# Side-chain swaps in a minibinder for a 4'-phosphopantetheinyl transferase

The target is a 4'-phosphopantetheinyl transferase family protein from Anaeromassilibacillus.

Target sequence: MDIEVVRPYSERLTYRCLAPVEREQLLGDSREREEAFFRFWTLKESYGKALGTGLGYPLREVSFHLGDPPKSNVPGYFFIQKVINKKFILSVCKKGIPPEQTVTVLRHLPERIGGITYEDGSIAKPEGFG

Starting binder: MNLYPQVAPIVDPYVVKMERAVVRLRAGGENDPMRILAPLKPLARVLSRRLDRTHRRYEAEQRARRRRGQ

Modelled complex:
Amino acid sequence: MDIEVVRPYSERLTYRCLAPVEREQLLGDSREREEAFFRFWTLKESYGKALGTGLGYPLREVSFHLGDPPKSNVPGYFFIQKVINKKFILSVCKKGIPPEQTVTVLRHLPERIGGITYEDGSIAKPEGFG
Amino acid sequence: MNLYPQVAPIVDPYVVKMERAVVRLRAGGENDPMRILAPLKPLARVLSRRLDRTHRRYEAEQRARRRRGQ
Repeated sequence: MDIEVVRPYSERLTYRCLAPVEREQLLGDSREREEAFFRFWTLKESYGKALGTGLGYPLREVSFHLGDPPKSNVPGYFFIQKVINKKFILSVCKKGIPPEQTVTVLRHLPERIGGITYEDGSIAKPEGFG
Repeated sequence: MNLYPQVAPIVDPYVVKMERAVVRLRAGGENDPMRILAPLKPLARVLSRRLDRTHRRYEAEQRARRRRGQ
């Protein structure tokens, strides 16, 4: 995992650390680009920590598309990212089979609203989430 | 990929804790984002460890189901 503050960054760092497809996602005003840069930065740091190499891997060959969750070109790892107080970026990278995108092709409809978050938990676990 | 039901109950409370910590630190007079960042790191580490435990359990269950499904 990695967590960082959104702040100004050097243009040189983008050429050293980001793939071309990632640099193309640095769009908008300076603040939006700072956020996007640290979204990429924390993803690469979290991946490096999961590998055990730090940033000692080919940074420009590992690429992300920003979204919720972000998508990557590395199989066997999944990523979770959160923006905290519009100022801090949290990224978590875990090795393993990504949690399935549920077959929620029908979830776009109102009926999904009736399914309160964790309503099914009544069957499974006592409180303590794990 | 979205957060699946097993992960959201773990992640969301920690995000709330981190947001509350930021507000509390600023109310106490801390305005340097780098100093605010420091106490968020332990929370992020605890969250990461909680996710490891939950994800390993999920993977073990999936492997067991596949063996039985043969």

All structures and outcomes here are computed rather than measured, and real binding may differ.

Variant 1. The binder receives E19V, I36A and R45F. E19, in its first helix, grazes the target's V83, I84 and N85. In the second helix, I36 rests on the target's F88 and R45 on its M1. Once these swaps are introduced, the binder is predicted to bind far more weakly, so the starting design remains the incumbent. No reliable bound arrangement emerges. Alanine may leave F88 poorly covered, though any of the swaps could be responsible.

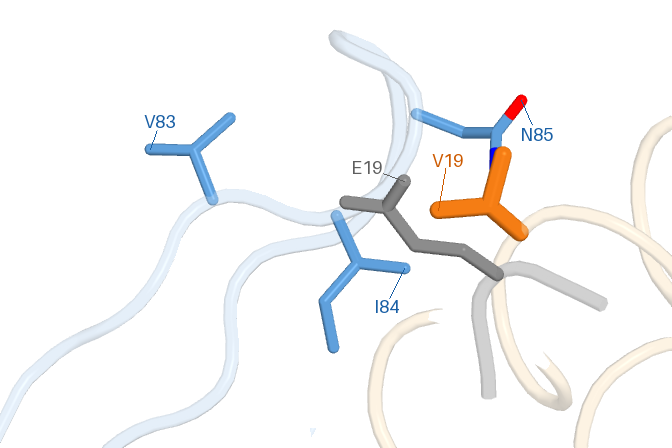
E19V overlaid on the incumbent's pose near V83, I84 and N85, with the old side chain gray, the new one orange and target residues blue. Throughout, dashed lines are the polar contacts of just the one model drawn; the text counts only contacts that most of the models share.

Variant 2. The swaps are P9D, L51R and D52S. P9 has no lasting contact, while L51 lies against the target's V92 and D52 forms a salt bridge with its K94. Predicted affinity comes out far behind the incumbent's, and the variant cannot be placed with confidence. Removing an acid and adding an arginine near K94 plausibly turns attraction into repulsion.

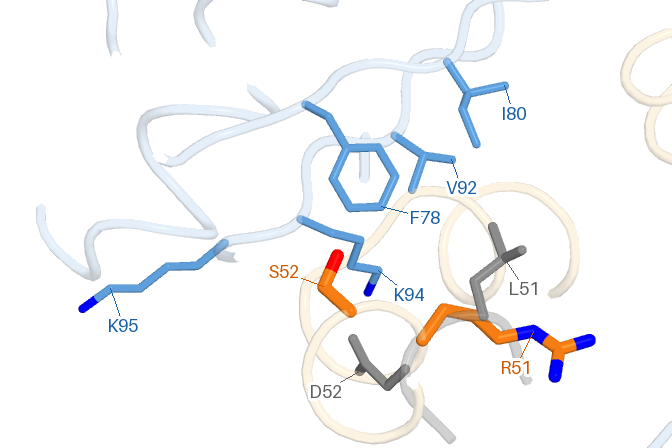
L51R and D52S overlaid on the incumbent's pose, near the target's V92, K94 and K95.

Variant 3. Next come N2S, K41R and S48A. N2 brushes the target's P69, and K41 its M1 and I3. S48 sits against the target's M1 and hydrogen-bonds to its K94. Modelled binding is found to be superior, and this variant becomes the incumbent. In a shifted pose, R41 hydrogen-bonds to the backbone of the target's I3 and forms a salt bridge with its E4. A48 keeps only the M1 contact, S2 grazes the target's K82, and the binder's E19 engages the target's I84 and N85. Arginine's long reach and multiple hydrogen-bond donors may explain the gain, although its effect is not isolated.

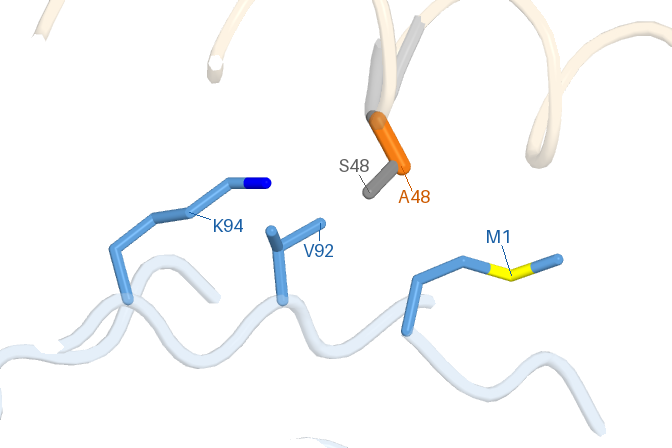
S48A beside the target's M1, V92 and K94.

Variant 4. R45I and D52N alter the second helix, where R45 leans on the target's M1 and D52 pairs with its K94. With both in place, the binder is expected to be much weaker and is set aside. The pose moves, and neither new residue holds a steady contact. Asparagine has roughly aspartate's shape without its charge, so losing the attraction to K94 is one likely cause.

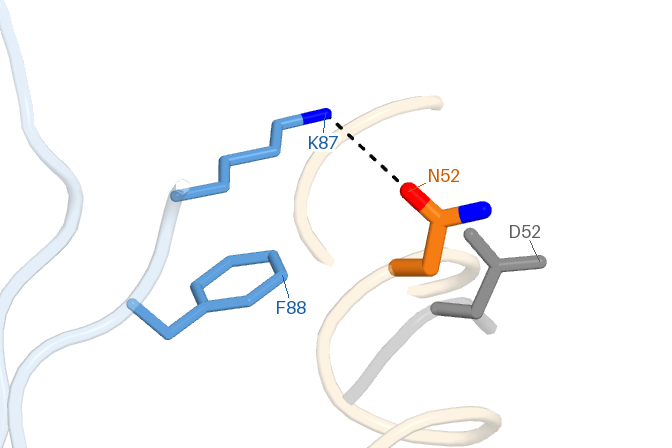
D52N, with the old binder laid onto the new pose, near the target's K87 and F88.

Variant 5. V22I and R26E fall in the first helix. V22 nestles against the target's N85 and F88, and R26 hydrogen-bonds to that same N85. Computed affinity comes out ahead, making this the new incumbent. I22 keeps valine's partners, and E26 forms a salt bridge with the target's K87. The pose also shifts: the binder's L3 leaves the target's D68 and P69 to join V7 against the target's F78, and the binder's D12 pairs with the target's K82. An acid probably suits this lysine-bearing edge, while isoleucine may fill the space by F88 more fully.

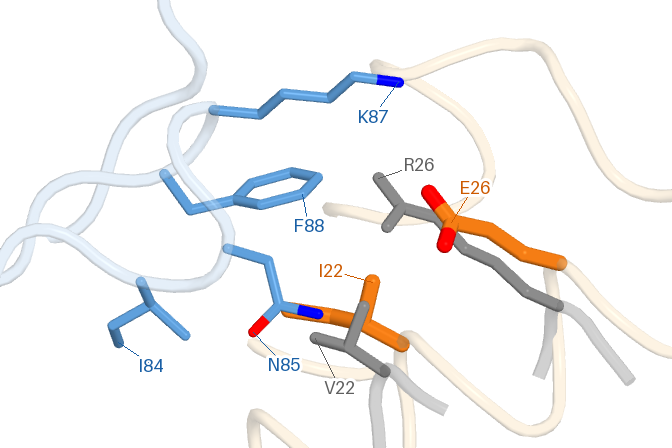
V22I and R26E beside the target's I84, N85, K87 and F88.

Variant 6. This variant carries E26I, P33Q and L37I. E26 pairs with the target's K87, P33 touches its V5, and L37 lies across its I3, E4, V5 and F88. Predicted binding is markedly inferior, so the incumbent stays. I37 keeps leucine's partners and Q33 reaches V5 and K87, but I26 merely skims the target's N85. The K87 salt bridge is gone, as is that between the binder's R41 and the target's E4, suggesting that retained packing cannot replace these charge pairs.

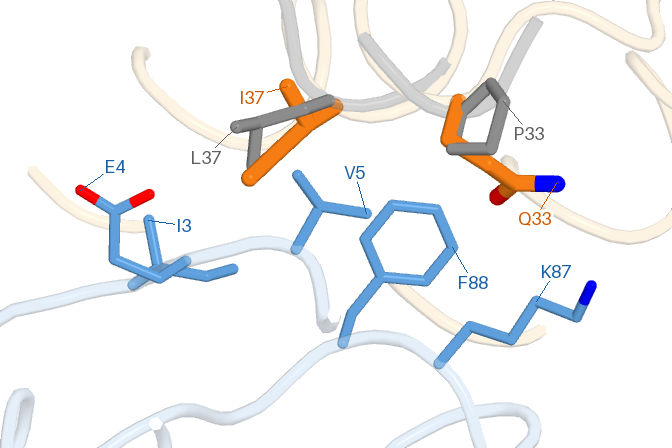
L37I and P33Q with the target's I3, E4, V5, K87 and F88.

Variant 7. The swaps are E19D, P33N and L51Y. E19 now only brushes the target's I84 and N85, P33 meets its V5, and L51 its V92. Once they are made, the modelled binder becomes far weaker and is dropped. No trustworthy pose is found. Tyrosine may fit poorly where leucine sat, and aspartate is less favorable in a helix than glutamate.

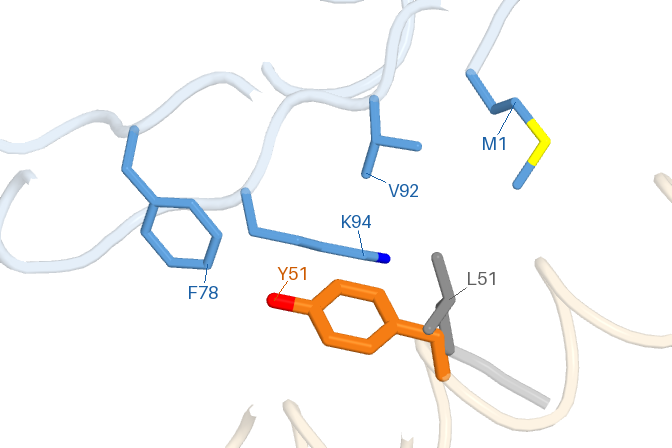
L51Y overlaid on the incumbent's pose, near the target's M1, F78, V92 and K94.

Variant 8. V11A, L37V and A44V change the size of nonpolar side chains. V11 lightly touches the target's I80, L90 and V92, L37 spans its I3, E4, V5 and F88, and A44 grazes its M1 and I3. Expected affinity falls far behind the incumbent's. V44 fits against the target's M1, I3 and L90, but V37 loses F88 and A11 has no steady partner. The pose shifts, pulling the binder's L3 and Y4 off the target's F78. Extra bulk at 44 and less at the other sites may together reseat the helices.

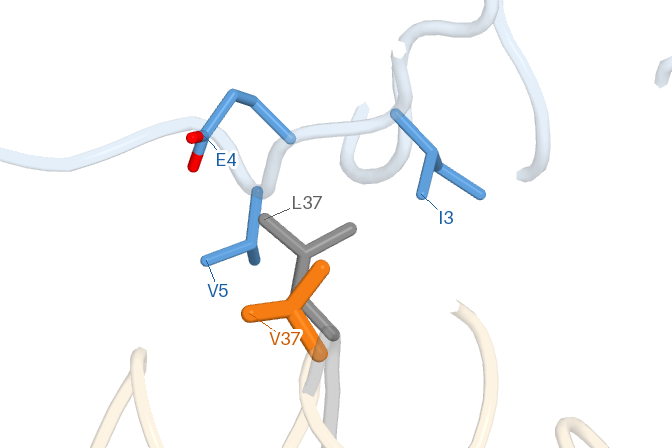
L37V, with the old binder laid onto the new pose, beside the target's I3, E4 and V5.

Variant 9. Here the binder takes M1R, Y4S and L37D. Its own M1 has no stable contact, Y4 covers the target's F78, I80 and P99, and L37 occupies the patch around the target's I3 and F88. Computed binding proves far inferior, with no dependable pose, and the incumbent stands. Serine gives up a broad aromatic surface, while aspartate puts a negative charge among nonpolar groups and near the target's E4. Either could be costly.

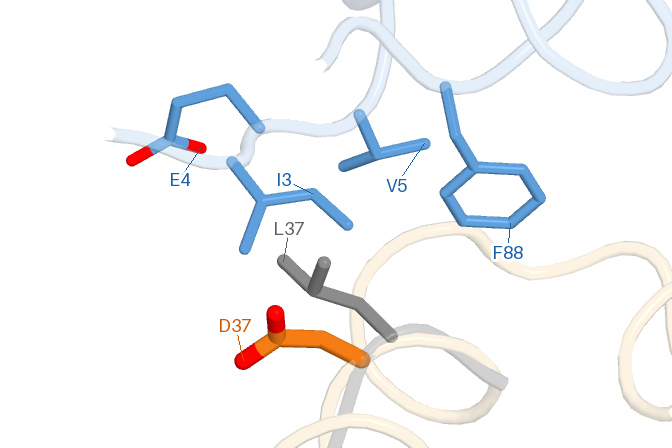
L37D overlaid on the incumbent's pose, against the target's I3, E4, V5 and F88.

Variant 10. E26W, L40I and L47K come together. E26 is paired with the target's K87, L40 contacts its I3 and F88, and L47 its M1. With these swaps, the binder is predicted to hold far less tightly and is not kept. Its placement is uncertain. Tryptophan cannot form the salt bridge, and lysine brings charge to a nonpolar contact, so several causes are plausible.

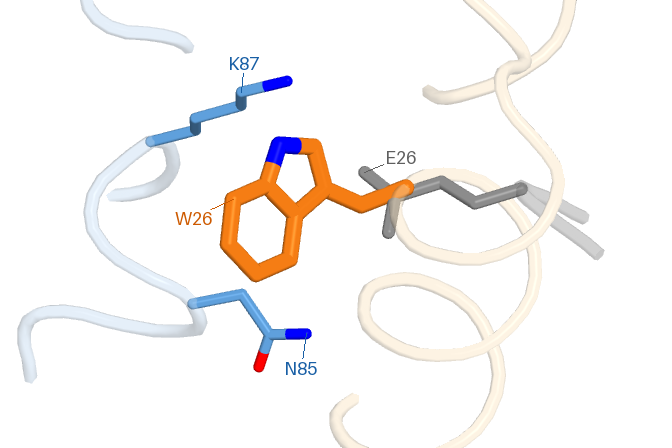
E26W overlaid on the incumbent's pose, by the target's N85 and K87.

Variant 11. The swaps are I22L and R41I. I22 sits against the target's N85 and F88, while R41 bonds to its I3 backbone and E4 side chain. Modelled affinity trails the incumbent's by a wide margin, and no convincing complex forms. Isoleucine can make neither of arginine's polar interactions, which seems the likelier cause, though leucine's different branching at 22 may also matter.

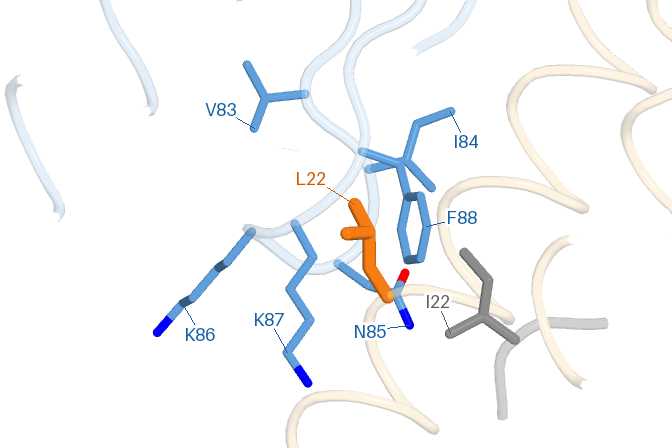
I22L overlaid on the incumbent's pose, along the target's V83 through F88.

Variant 12. This one combines E26Q, L37D and H55F. E26 pairs with the target's K87, L37 covers its I3, E4, V5 and F88, and H55 leans on its K94. Predicted binding is found to be much poorer than the incumbent's, without a credible pose. L37D recurs from variant 9 with different companions, strengthening the suspicion that this patch rejects an acid. Glutamine also removes the charge facing K87.

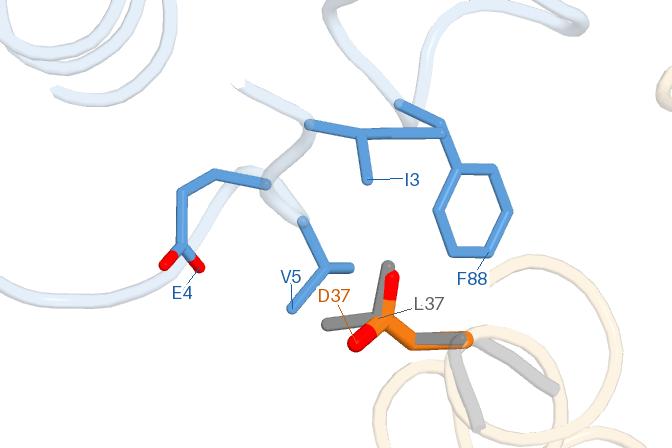
L37D overlaid on the incumbent's pose, among the target's I3, E4, V5 and F88.

Variant 13. V7F, A44I and L51W each enlarge a side chain. V7 touches the target's F78, A44 skims its M1 and I3, and L51 meets its V92. Once they are introduced, the binder is expected to be far weaker and is discarded. The model finds no secure placement. Crowding is a reasonable guess, since added hydrophobic surface helps only where there is room for it.

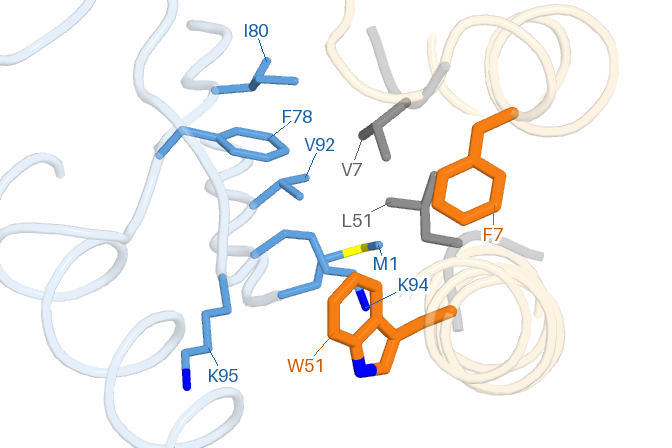
L51W and V7F overlaid on the incumbent's pose, near the target's F78, I80, V92 and K94.

Variant 14. The swaps are E19T, L37V and R41L. E19 grazes the target's I84 and N85. L37 and R41, a helical turn apart, both engage the target's I3 and E4, with L37 also reaching its V5 and F88. Computed affinity comes out well behind the incumbent's, and the pose is unresolved. Valine shortens the reach toward F88 and leucine cannot pair with E4, so this region probably loses both packing and polar support.

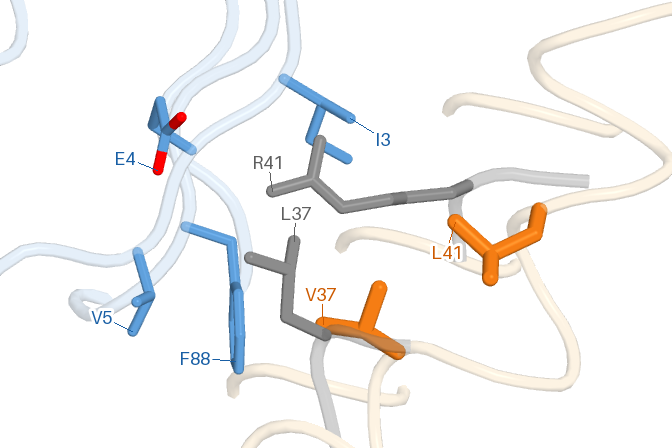
L37V and R41L overlaid on the incumbent's pose, beside the target's I3, E4, V5 and F88.

Variant 15. A44P, L47M and L51F run along the second helix. A44 brushes the target's M1 and I3, L47 rests on its M1, and L51 on its V92. Modelled binding is greatly inferior, leaving the incumbent in place, and no firm pose appears. Proline lacks the backbone NH needed within a helix and may distort this one, which makes the other swaps hard to judge.

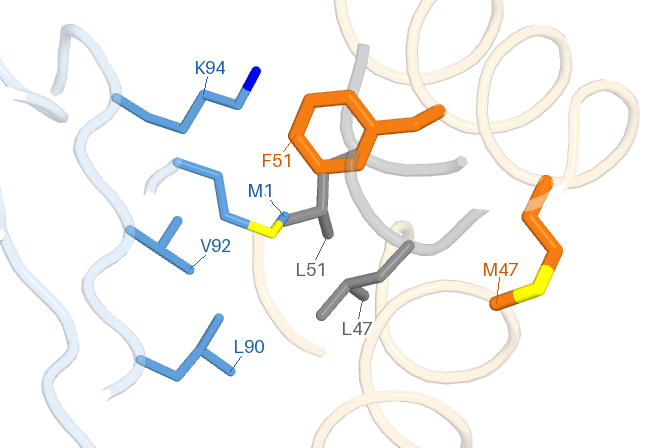
L51F and L47M overlaid on the incumbent's pose, near the target's M1, L90, V92 and K94.

Variant 16. The binder receives Y4F, V7A and L47M. Y4 lies on the target's F78, I80 and P99, V7 on its F78, and L47 on its M1. With these swaps, it is predicted to become much weaker and is not carried forward. M47 retains its contact, but F4 and A7 have no steady partners. The first helix moves toward the target's V105 and H108, and the binder's D12 loses its salt bridge to the target's K82. Even modest trimming around F78 may unseat this helix.

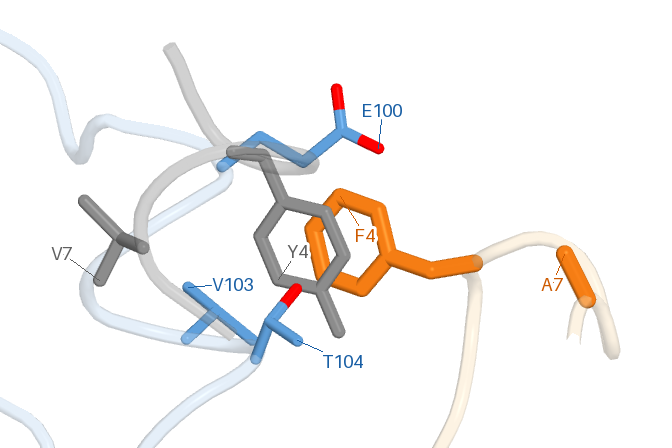
Y4F and V7A, with the old binder laid onto the new pose, near the target's E100, V103 and T104.

Variant 17. The swaps are P33G, L43I and H55Q. P33 touches the target's V5, L43 has no consistent contact, and H55 rests on the target's K94. Predicted affinity comes out ahead, and the variant becomes the incumbent. G33 only grazes the target's V5 and F88, Q55 skims its K94 and K95, and I43 still has no steady partner. The binder's M34 now settles on V5, perhaps helped by glycine's freer backbone, but the contacts do not clearly explain the gain.

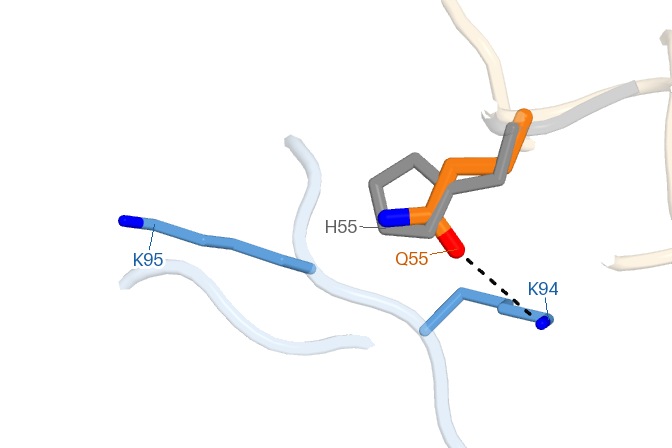
H55Q beside the target's K94 and K95.

Variant 17 is the best design overall, carrying N2S, V22I, R26E, P33G, K41R, L43I, S48A and H55Q. It is predicted to bind far better than the starting design, with a confidently modelled interface.

Final binder: MSLYPQVAPIVDPYVVKMERAIVRLEAGGENDGMRILAPLRPIARVLARRLDRTQRRYEAEQRARRRRGQ

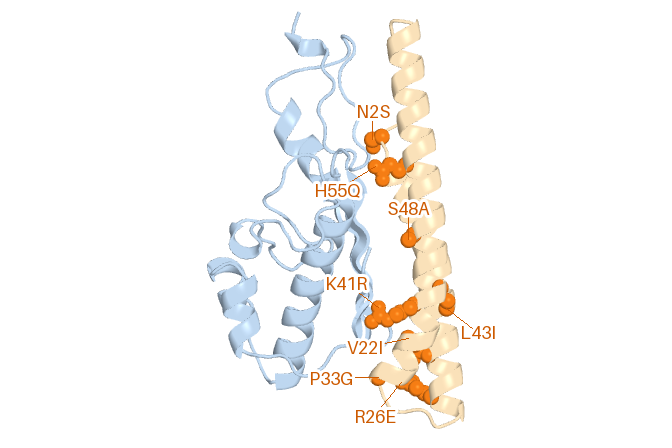
The final complex, with the target pale blue, the binder pale orange and side chains that differ from the start as orange spheres.

The predictions favor a closely fitted nonpolar interface. On the binder's first helix, that means tyrosine at 4 and valine at 7 over the target's F78, with V11, V15 and M18 continuing along its I80, K82 and I84. The binder's I22, I36, L37 and L40 gather around the target's F88, and the two leucines also cover its I3. Further along, the binder's L47 and A48 meet the target's M1, and L51 meets its V92.

They also favor complementary charges: binder acids at 12, 26 and 52 facing the target's K82, K87 and K94, respectively, and arginine at 41 reaching its E4 and the backbone of its I3.

The changes to avoid appear to be removing those charges, shortening or charging L37, trimming the side chains over F78, putting larger residues at 44 or 51, and placing proline mid-helix. Every variant combines several swaps, so these preferences are inferences from grouped changes.